Engineer: The target is an Fe-S metabolism associated domain-containing protein from a marine metagenome.

Target sequence: MDMARESTGLKENEQTEQNKIYGCTSQAWVVAKLAKDGTYQFRTDSDALIVKGLLNVLERIFNGHSSTEIRSVNGKTVLDSIGLDGSISNQRTNGFASAIQKIQQIAV

Starting minibinder: QPPELRLRPLRFRVRGLEFSIDATSASELYEKLSAIRRRLRREFSPDEAEAAFLEVLAIVVTALRRESPNPFAALAALAEEARRRRRQ

Modelled complex:
């Protein structure tokens, strides 16, 4: 019961323009729940497998944190920590940065 | 002072390959993740290796969150290590 329990993807009605992450060459979306304890749970999806994998890493980084914690993160720090000297192409780097910015915008 | 990055021994499988990783520092984790990436690049096409490495990262990040009271500090330590290596 490893990773499958934690990822469900997004329903078609959640794949809206409001939830879309712009700056990606593929379609990508993020939605959030704010729990009563003040922590966020993000769910993401994409029609491209690599982008879906990148977004899954972001879910693992940001889920279970407060708005203050999420907004305090430097997006370049996240990219540097997982980029490991060219793990992610320049094109995907821009889309990945856009996803981080969207997550931080949601966590007001 | 920020907490030291720590990862207890972690065993997992990705794309039919078995991996074992532990670390008591950002430098050690960086080196071991880099070695995993190089192994994946030997075994798979560029796109498959990248997808597999993202699976490895998801597993490692999940474990770091369990084992670090401040997972953002752990990620920051790894990022600083990456920056340090680029400057050399």

Every structure and outcome here is predicted by computation rather than measured in a laboratory.

The first trial changes the binder's threonine 62 to tyrosine and alanine 79 to asparagine. What happens?

Analyst: It underperforms the starting template in silico by a wide margin. Thr62 hydrogen-bonds to target Arg60, and Ala79 nestles against target Thr77, Asp80 and Ser81. Both replacements are bigger and may crowd these sites, but the mutant cannot be placed reliably, so its contacts offer no explanation.

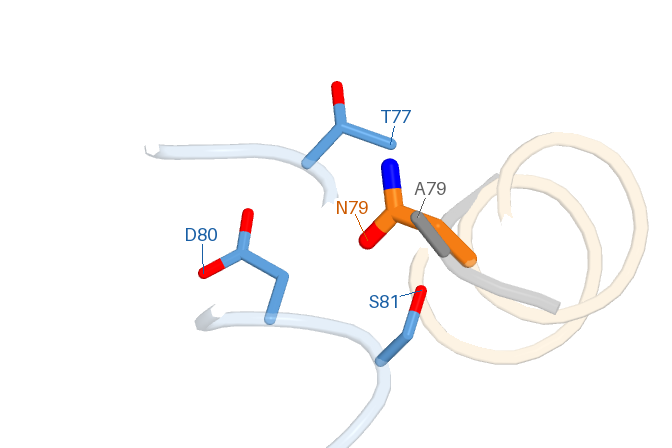
Alanine 79 to asparagine near Thr77, Asp80 and Ser81, with the old side chain gray, the new one orange and target residues blue. Each close-up shows one of several predicted models, with close polar atoms joined by dashes; the discussion ignores those that don't recur across predictions.

Engineer: What about arginine 65 to tyrosine with alanine 82 to tyrosine?

Analyst: This pair underperforms badly in silico. Arg65 hydrogen-bonds to target His65 and the backbone of Arg60 and Asn63. Tyr65 trades that network for contact with target Ile61, including a backbone hydrogen bond, while Tyr82 reaches target Gly83. Losing a flexible, positive donor may hurt, as may the added bulk.

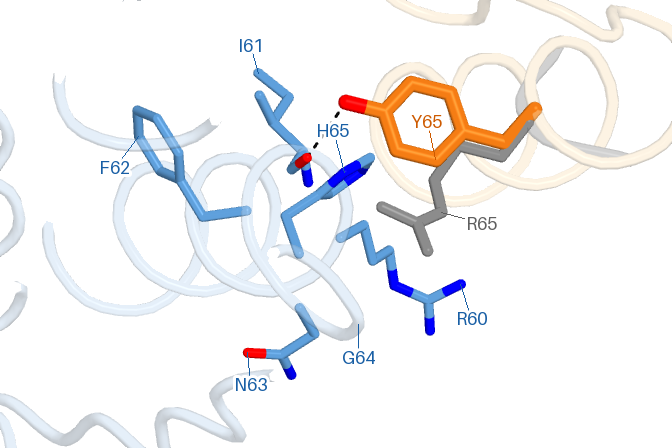
Arginine 65 to tyrosine, with target Arg60, Ile61, Asn63 and His65.

Engineer: And tyrosine 30 to alanine with phenylalanine 53 to serine?

Analyst: The mutant underperforms in silico. Ala30 still touches target Leu84, but Ser53 gives up the ring's contacts with target Leu84 and Ser87. A small polar group probably covers that leucine poorly.

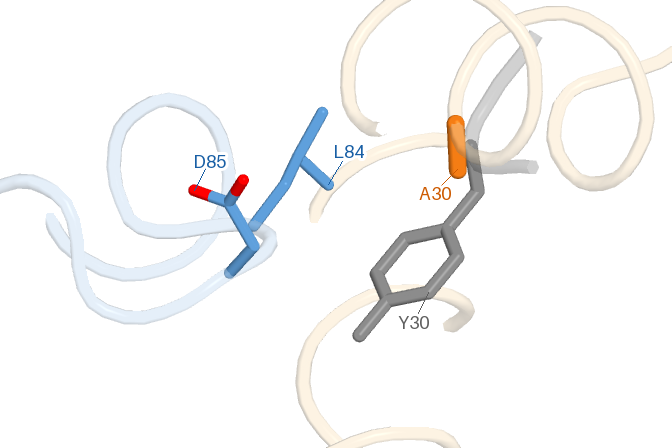
Tyrosine 30 to alanine beside target Leu84 and Asp85.

Engineer: How does phenylalanine 53 to tyrosine fare with phenylalanine 72 to lysine?

Analyst: In silico, it underperforms the template. Tyr53 only grazes target Ile82. Phe72 lies across target Ile61, Phe62, His65, Glu69 and Val73, whereas Lys72 just hydrogen-bonds to target Ser72. A charge may be unwelcome on that partly hydrophobic patch.

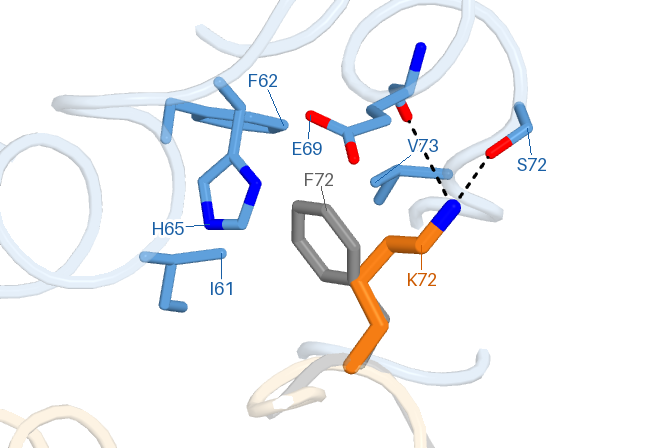
Phenylalanine 72 to lysine, with target Ile61, Phe62, His65, Glu69, Ser72 and Val73.

Engineer: Suppose we change phenylalanine 53 to alanine and leucine 75 to asparagine.

Analyst: That underperforms heavily in silico. Ala53 has no lasting target contact, and Asn75, in the binder's third helix, only brushes target Ile61 and Ser81, where leucine rests firmly. Both mutations remove hydrophobic surface, a plausible shared cause.

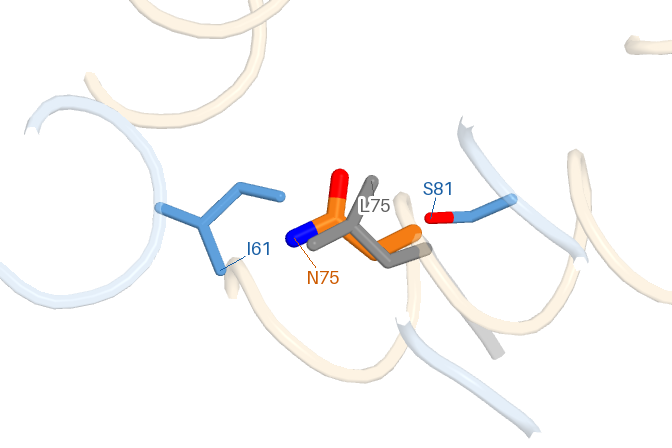
Leucine 75 to asparagine next to target Ile61 and Ser81.

Engineer: What comes of tyrosine 30 to phenylalanine with arginine 41 to glutamate?

Analyst: This first-helix pair underperforms in silico. Phe30 keeps the contact with target Leu84, but glutamate cannot donate arginine's hydrogen bond to the backbone of target Gly86. That is the visible loss, though the missing tyrosine hydroxyl could matter too.

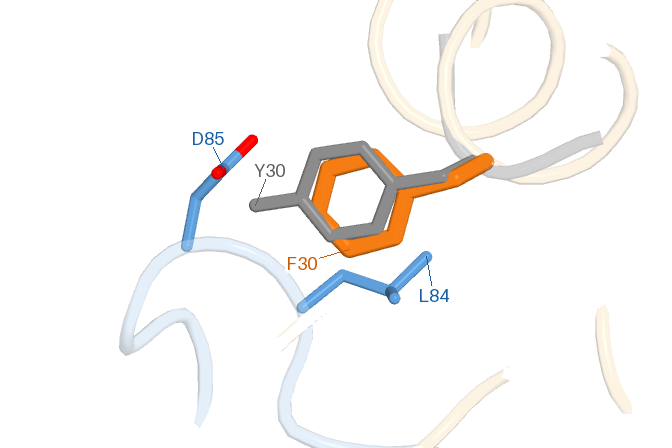
Tyrosine 30 to phenylalanine beside target Leu84 and Asp85.

Engineer: What about phenylalanine 53 to tyrosine with proline 71 to phenylalanine?

Analyst: It outperforms the template in silico and takes its place. Tyr53 only skims target Ile82 and Leu84, while position 71 moves from target His65 onto Ile61. Since Tyr53 also appears in a losing pair, hydrophobic cover from Phe71 is a tempting explanation, though untested alone.

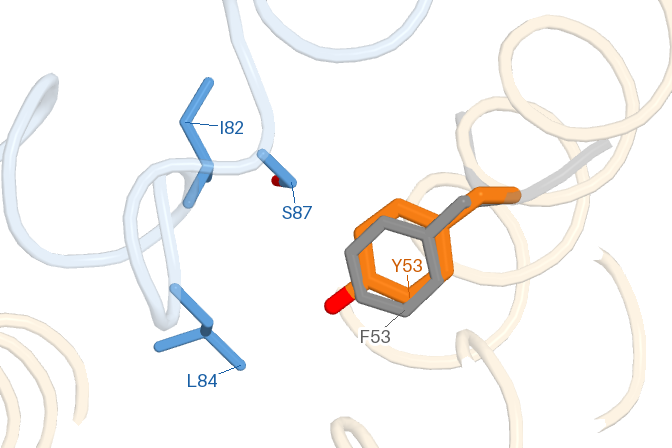
Phenylalanine 53 to tyrosine among target Ile82, Leu84 and Ser87.

Engineer: And aspartate 47 to glutamate with arginine 65 to lysine?

Analyst: The pair outperforms in silico, so both mutations join the template. Either acid scarcely reaches target Ile50. In the outgoing template, Arg65 hydrogen-bonds only to the backbone of target Asn63. Lys65 adds target His65 and the backbone of Arg60 and Ile61, suggesting that its compact amine fits this helix end well. Binder Tyr30 and Leu33 meanwhile leave target Leu84.

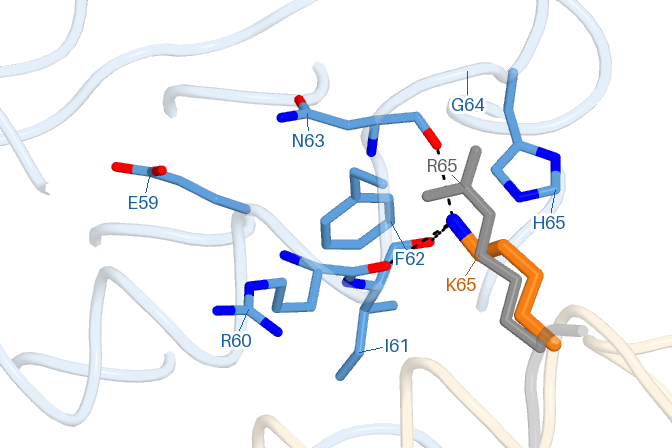
Arginine 65 to lysine, with target Arg60, Ile61, Asn63 and His65.

Engineer: How about arginine 13 to leucine with arginine 37 to tyrosine?

Analyst: The result is level in silico, and the template stays. Position 13, on a binder strand, makes no stable target contact either way. Tyr37 leans on target Ser87, replacing hydrogen bonds to that serine and the Gly83 backbone, which seem dispensable.

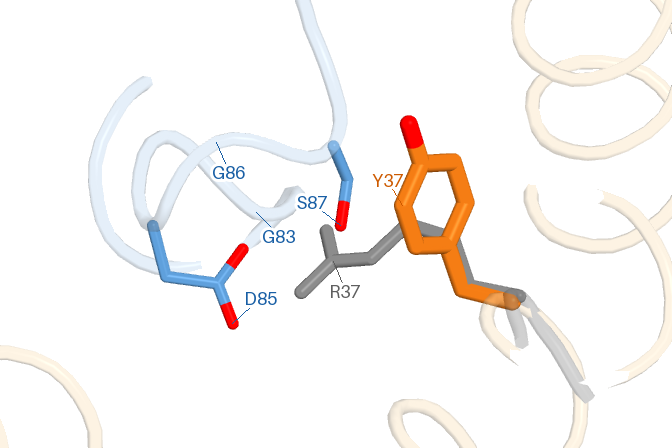
Arginine 37 to tyrosine near target Gly83, Asp85, Gly86 and Ser87.

Engineer: What do glutamate 50 to isoleucine and threonine 62 to aspartate do?

Analyst: They roughly match the template in silico and are not kept. Binder Ile50 retains contact with target Ile50 and adds Ser87 and Ile88, while the salt bridge to target Arg92 passes to binder Glu47. Asp62 turns a hydrogen bond with target Arg60 into a salt bridge. Exposed salt bridges often yield little because water competes for the charges.

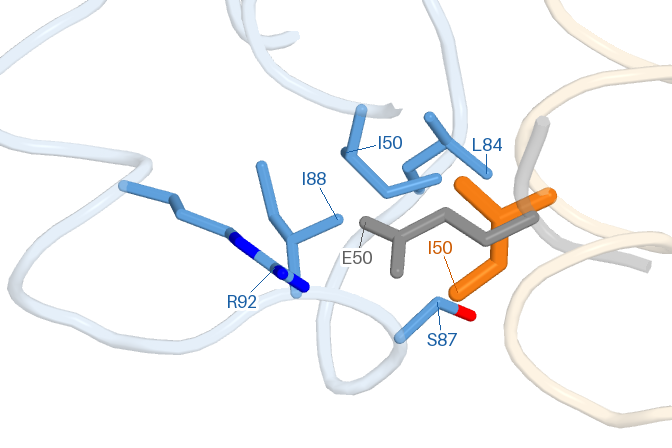
Glutamate 50 to isoleucine, with target Ile50, Ser87, Ile88 and Arg92.

Engineer: And glutamate 50 to isoleucine with leucine 57 to phenylalanine?

Analyst: This combination outperforms in silico and becomes the template. Binder Ile50 and Glu47 rearrange as before. Leu57 touches target Ile82, but Phe57 also spans Val57 and Ser81, and binder Tyr53 now hydrogen-bonds to the target's Ile82 backbone. Comparison with the previous trial suggests that the larger ring helps by filling hydrophobic space.

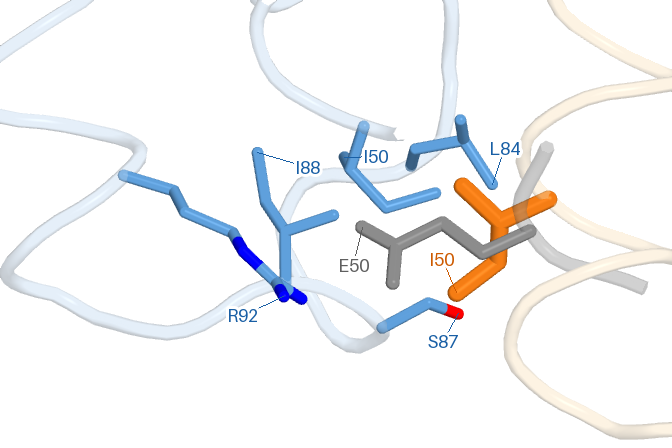
Glutamate 50 to isoleucine amid target Ile50, Leu84, Ser87, Ile88 and Arg92.

Engineer: What about phenylalanine 71 to tyrosine with arginine 83 to tryptophan?

Analyst: In silico, the mutant underperforms. Tyr71 stays on target Ile61, adding a backbone hydrogen bond there and contact with target His65. Trp83, however, abandons the salt bridge to target Asp80, which may outweigh those additions.

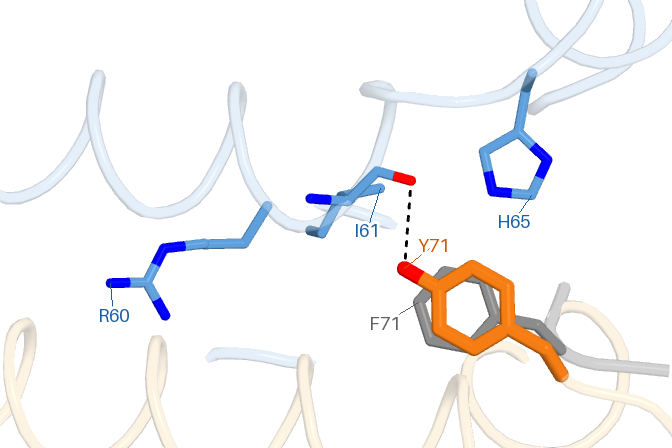
Phenylalanine 71 to tyrosine near target Arg60, Ile61 and His65.

Engineer: And glutamate 47 to aspartate with phenylalanine 72 to serine?

Analyst: They perform comparably in silico, leaving the template unchanged. Asp47 preserves the salt bridge to target Arg92 and touches target Ile50. Ser72 loses target His65, Glu69 and Val73, so the ring seems unnecessary here. The earlier Lys72 loss may reflect its charge or the different template.

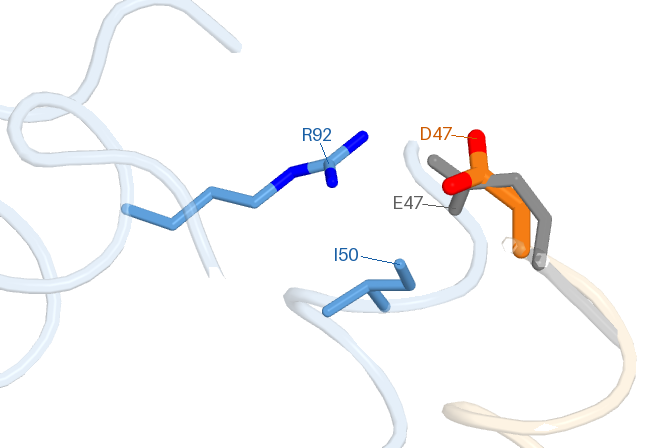
Glutamate 47 to aspartate beside target Ile50 and Arg92.

Engineer: How does leucine 54 to methionine do with leucine 75 to tyrosine?

Analyst: It underperforms sharply in silico. Met54 keeps target Gly53, Leu54, Val57 and Leu84 and adds Ile82. Tyr75 keeps target Ile61 and Ser81 and gains hydrogen bonds to Ser81 and the Val78 backbone. These gains don't explain the outcome, though binder Ile50 and Ala79 slip from target Ser87 and Asp80 respectively, perhaps through crowding.

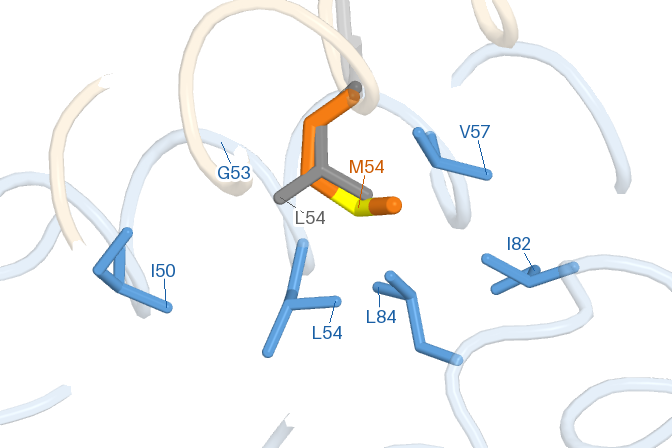
Leucine 54 to methionine, with target Gly53, Leu54, Val57, Ile82 and Leu84.

Engineer: What about isoleucine 50 to glutamate with lysine 65 to arginine?

Analyst: The double reversion underperforms in silico. Glu50 regains its salt bridge to target Arg92 but leaves Ser87, and Arg65 lacks lysine's hydrogen bonds to target His65 and the Ile61 backbone. Either could be responsible.

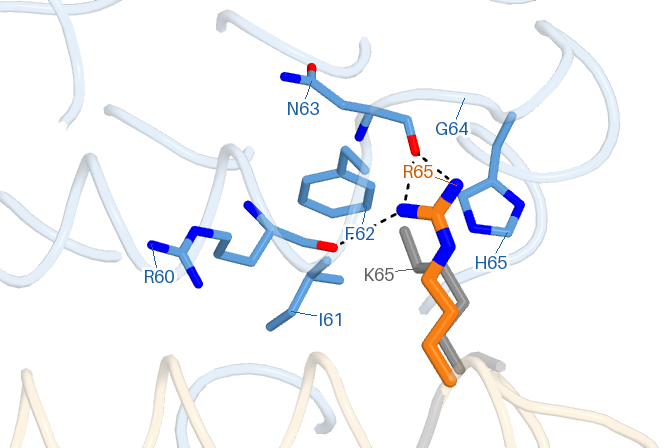
Lysine 65 to arginine, with target Arg60, Ile61, Asn63 and His65.

Engineer: And threonine 62 to aspartate with phenylalanine 71 to leucine?

Analyst: It ties with the template in silico and is not adopted. Asp62 again pairs with target Arg60 without evident benefit, and binder Lys65 loses target His65. Leu71 still covers target Ile61, so an aromatic ring appears optional.

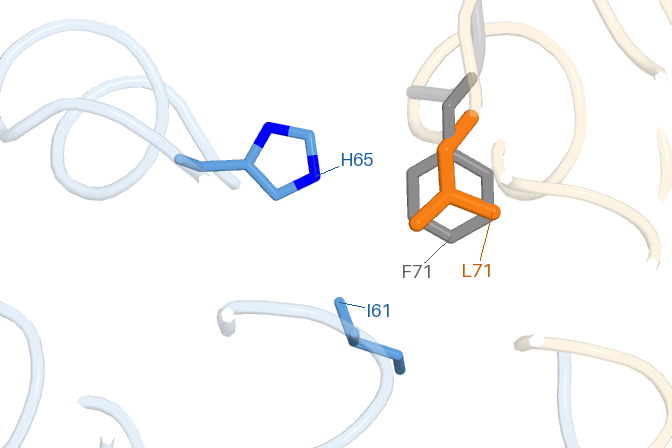
Phenylalanine 71 to leucine beside target Ile61 and His65.

Engineer: Which design is best overall?

Analyst: The one carrying Glu47, Ile50, Tyr53, Phe57, Lys65 and Phe71. It far outperforms the starting design in silico, with a confidently predicted interface.

Its sequence: QPPELRLRPLRFRVRGLEFSIDATSASELYEKLSAIRRRLRREFSPEEAIAAYLEVFAIVVTALKRESPNFFAALAALAEEARRRRRQ

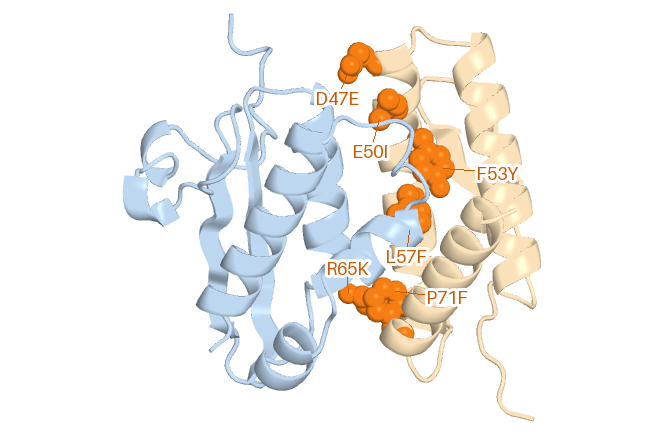
The final complex, with the target pale blue, the binder pale orange and side chains that differ from the start as orange spheres.

Engineer: What does this target want from a binder?

Analyst: The predictions favor a hydrophobic center on the binder's second and third helices, though paired mutations leave individual credit uncertain. That means isoleucine at 50 against target Ile50 and Ile88, leucine at 54 against target Leu54 and Val57, and rings at 53 and 57 around target Ile82. Target Ile61 is best covered by leucine at 75 and phenylalanine or leucine at 71.

Around that center, they favor lysine at 65 for the target's backbone from Arg60 to Asn63, an acid at 47 for target Arg92, and arginine at 83 for target Asp80. Position 62 tolerates threonine or aspartate, and 72 phenylalanine or serine.

The choices to avoid, each seen only in losing pairs, include small residues at 53, asparagine or tyrosine at 75, charges like Glu41 and Lys72, and extra bulk at 62, 79 or 82.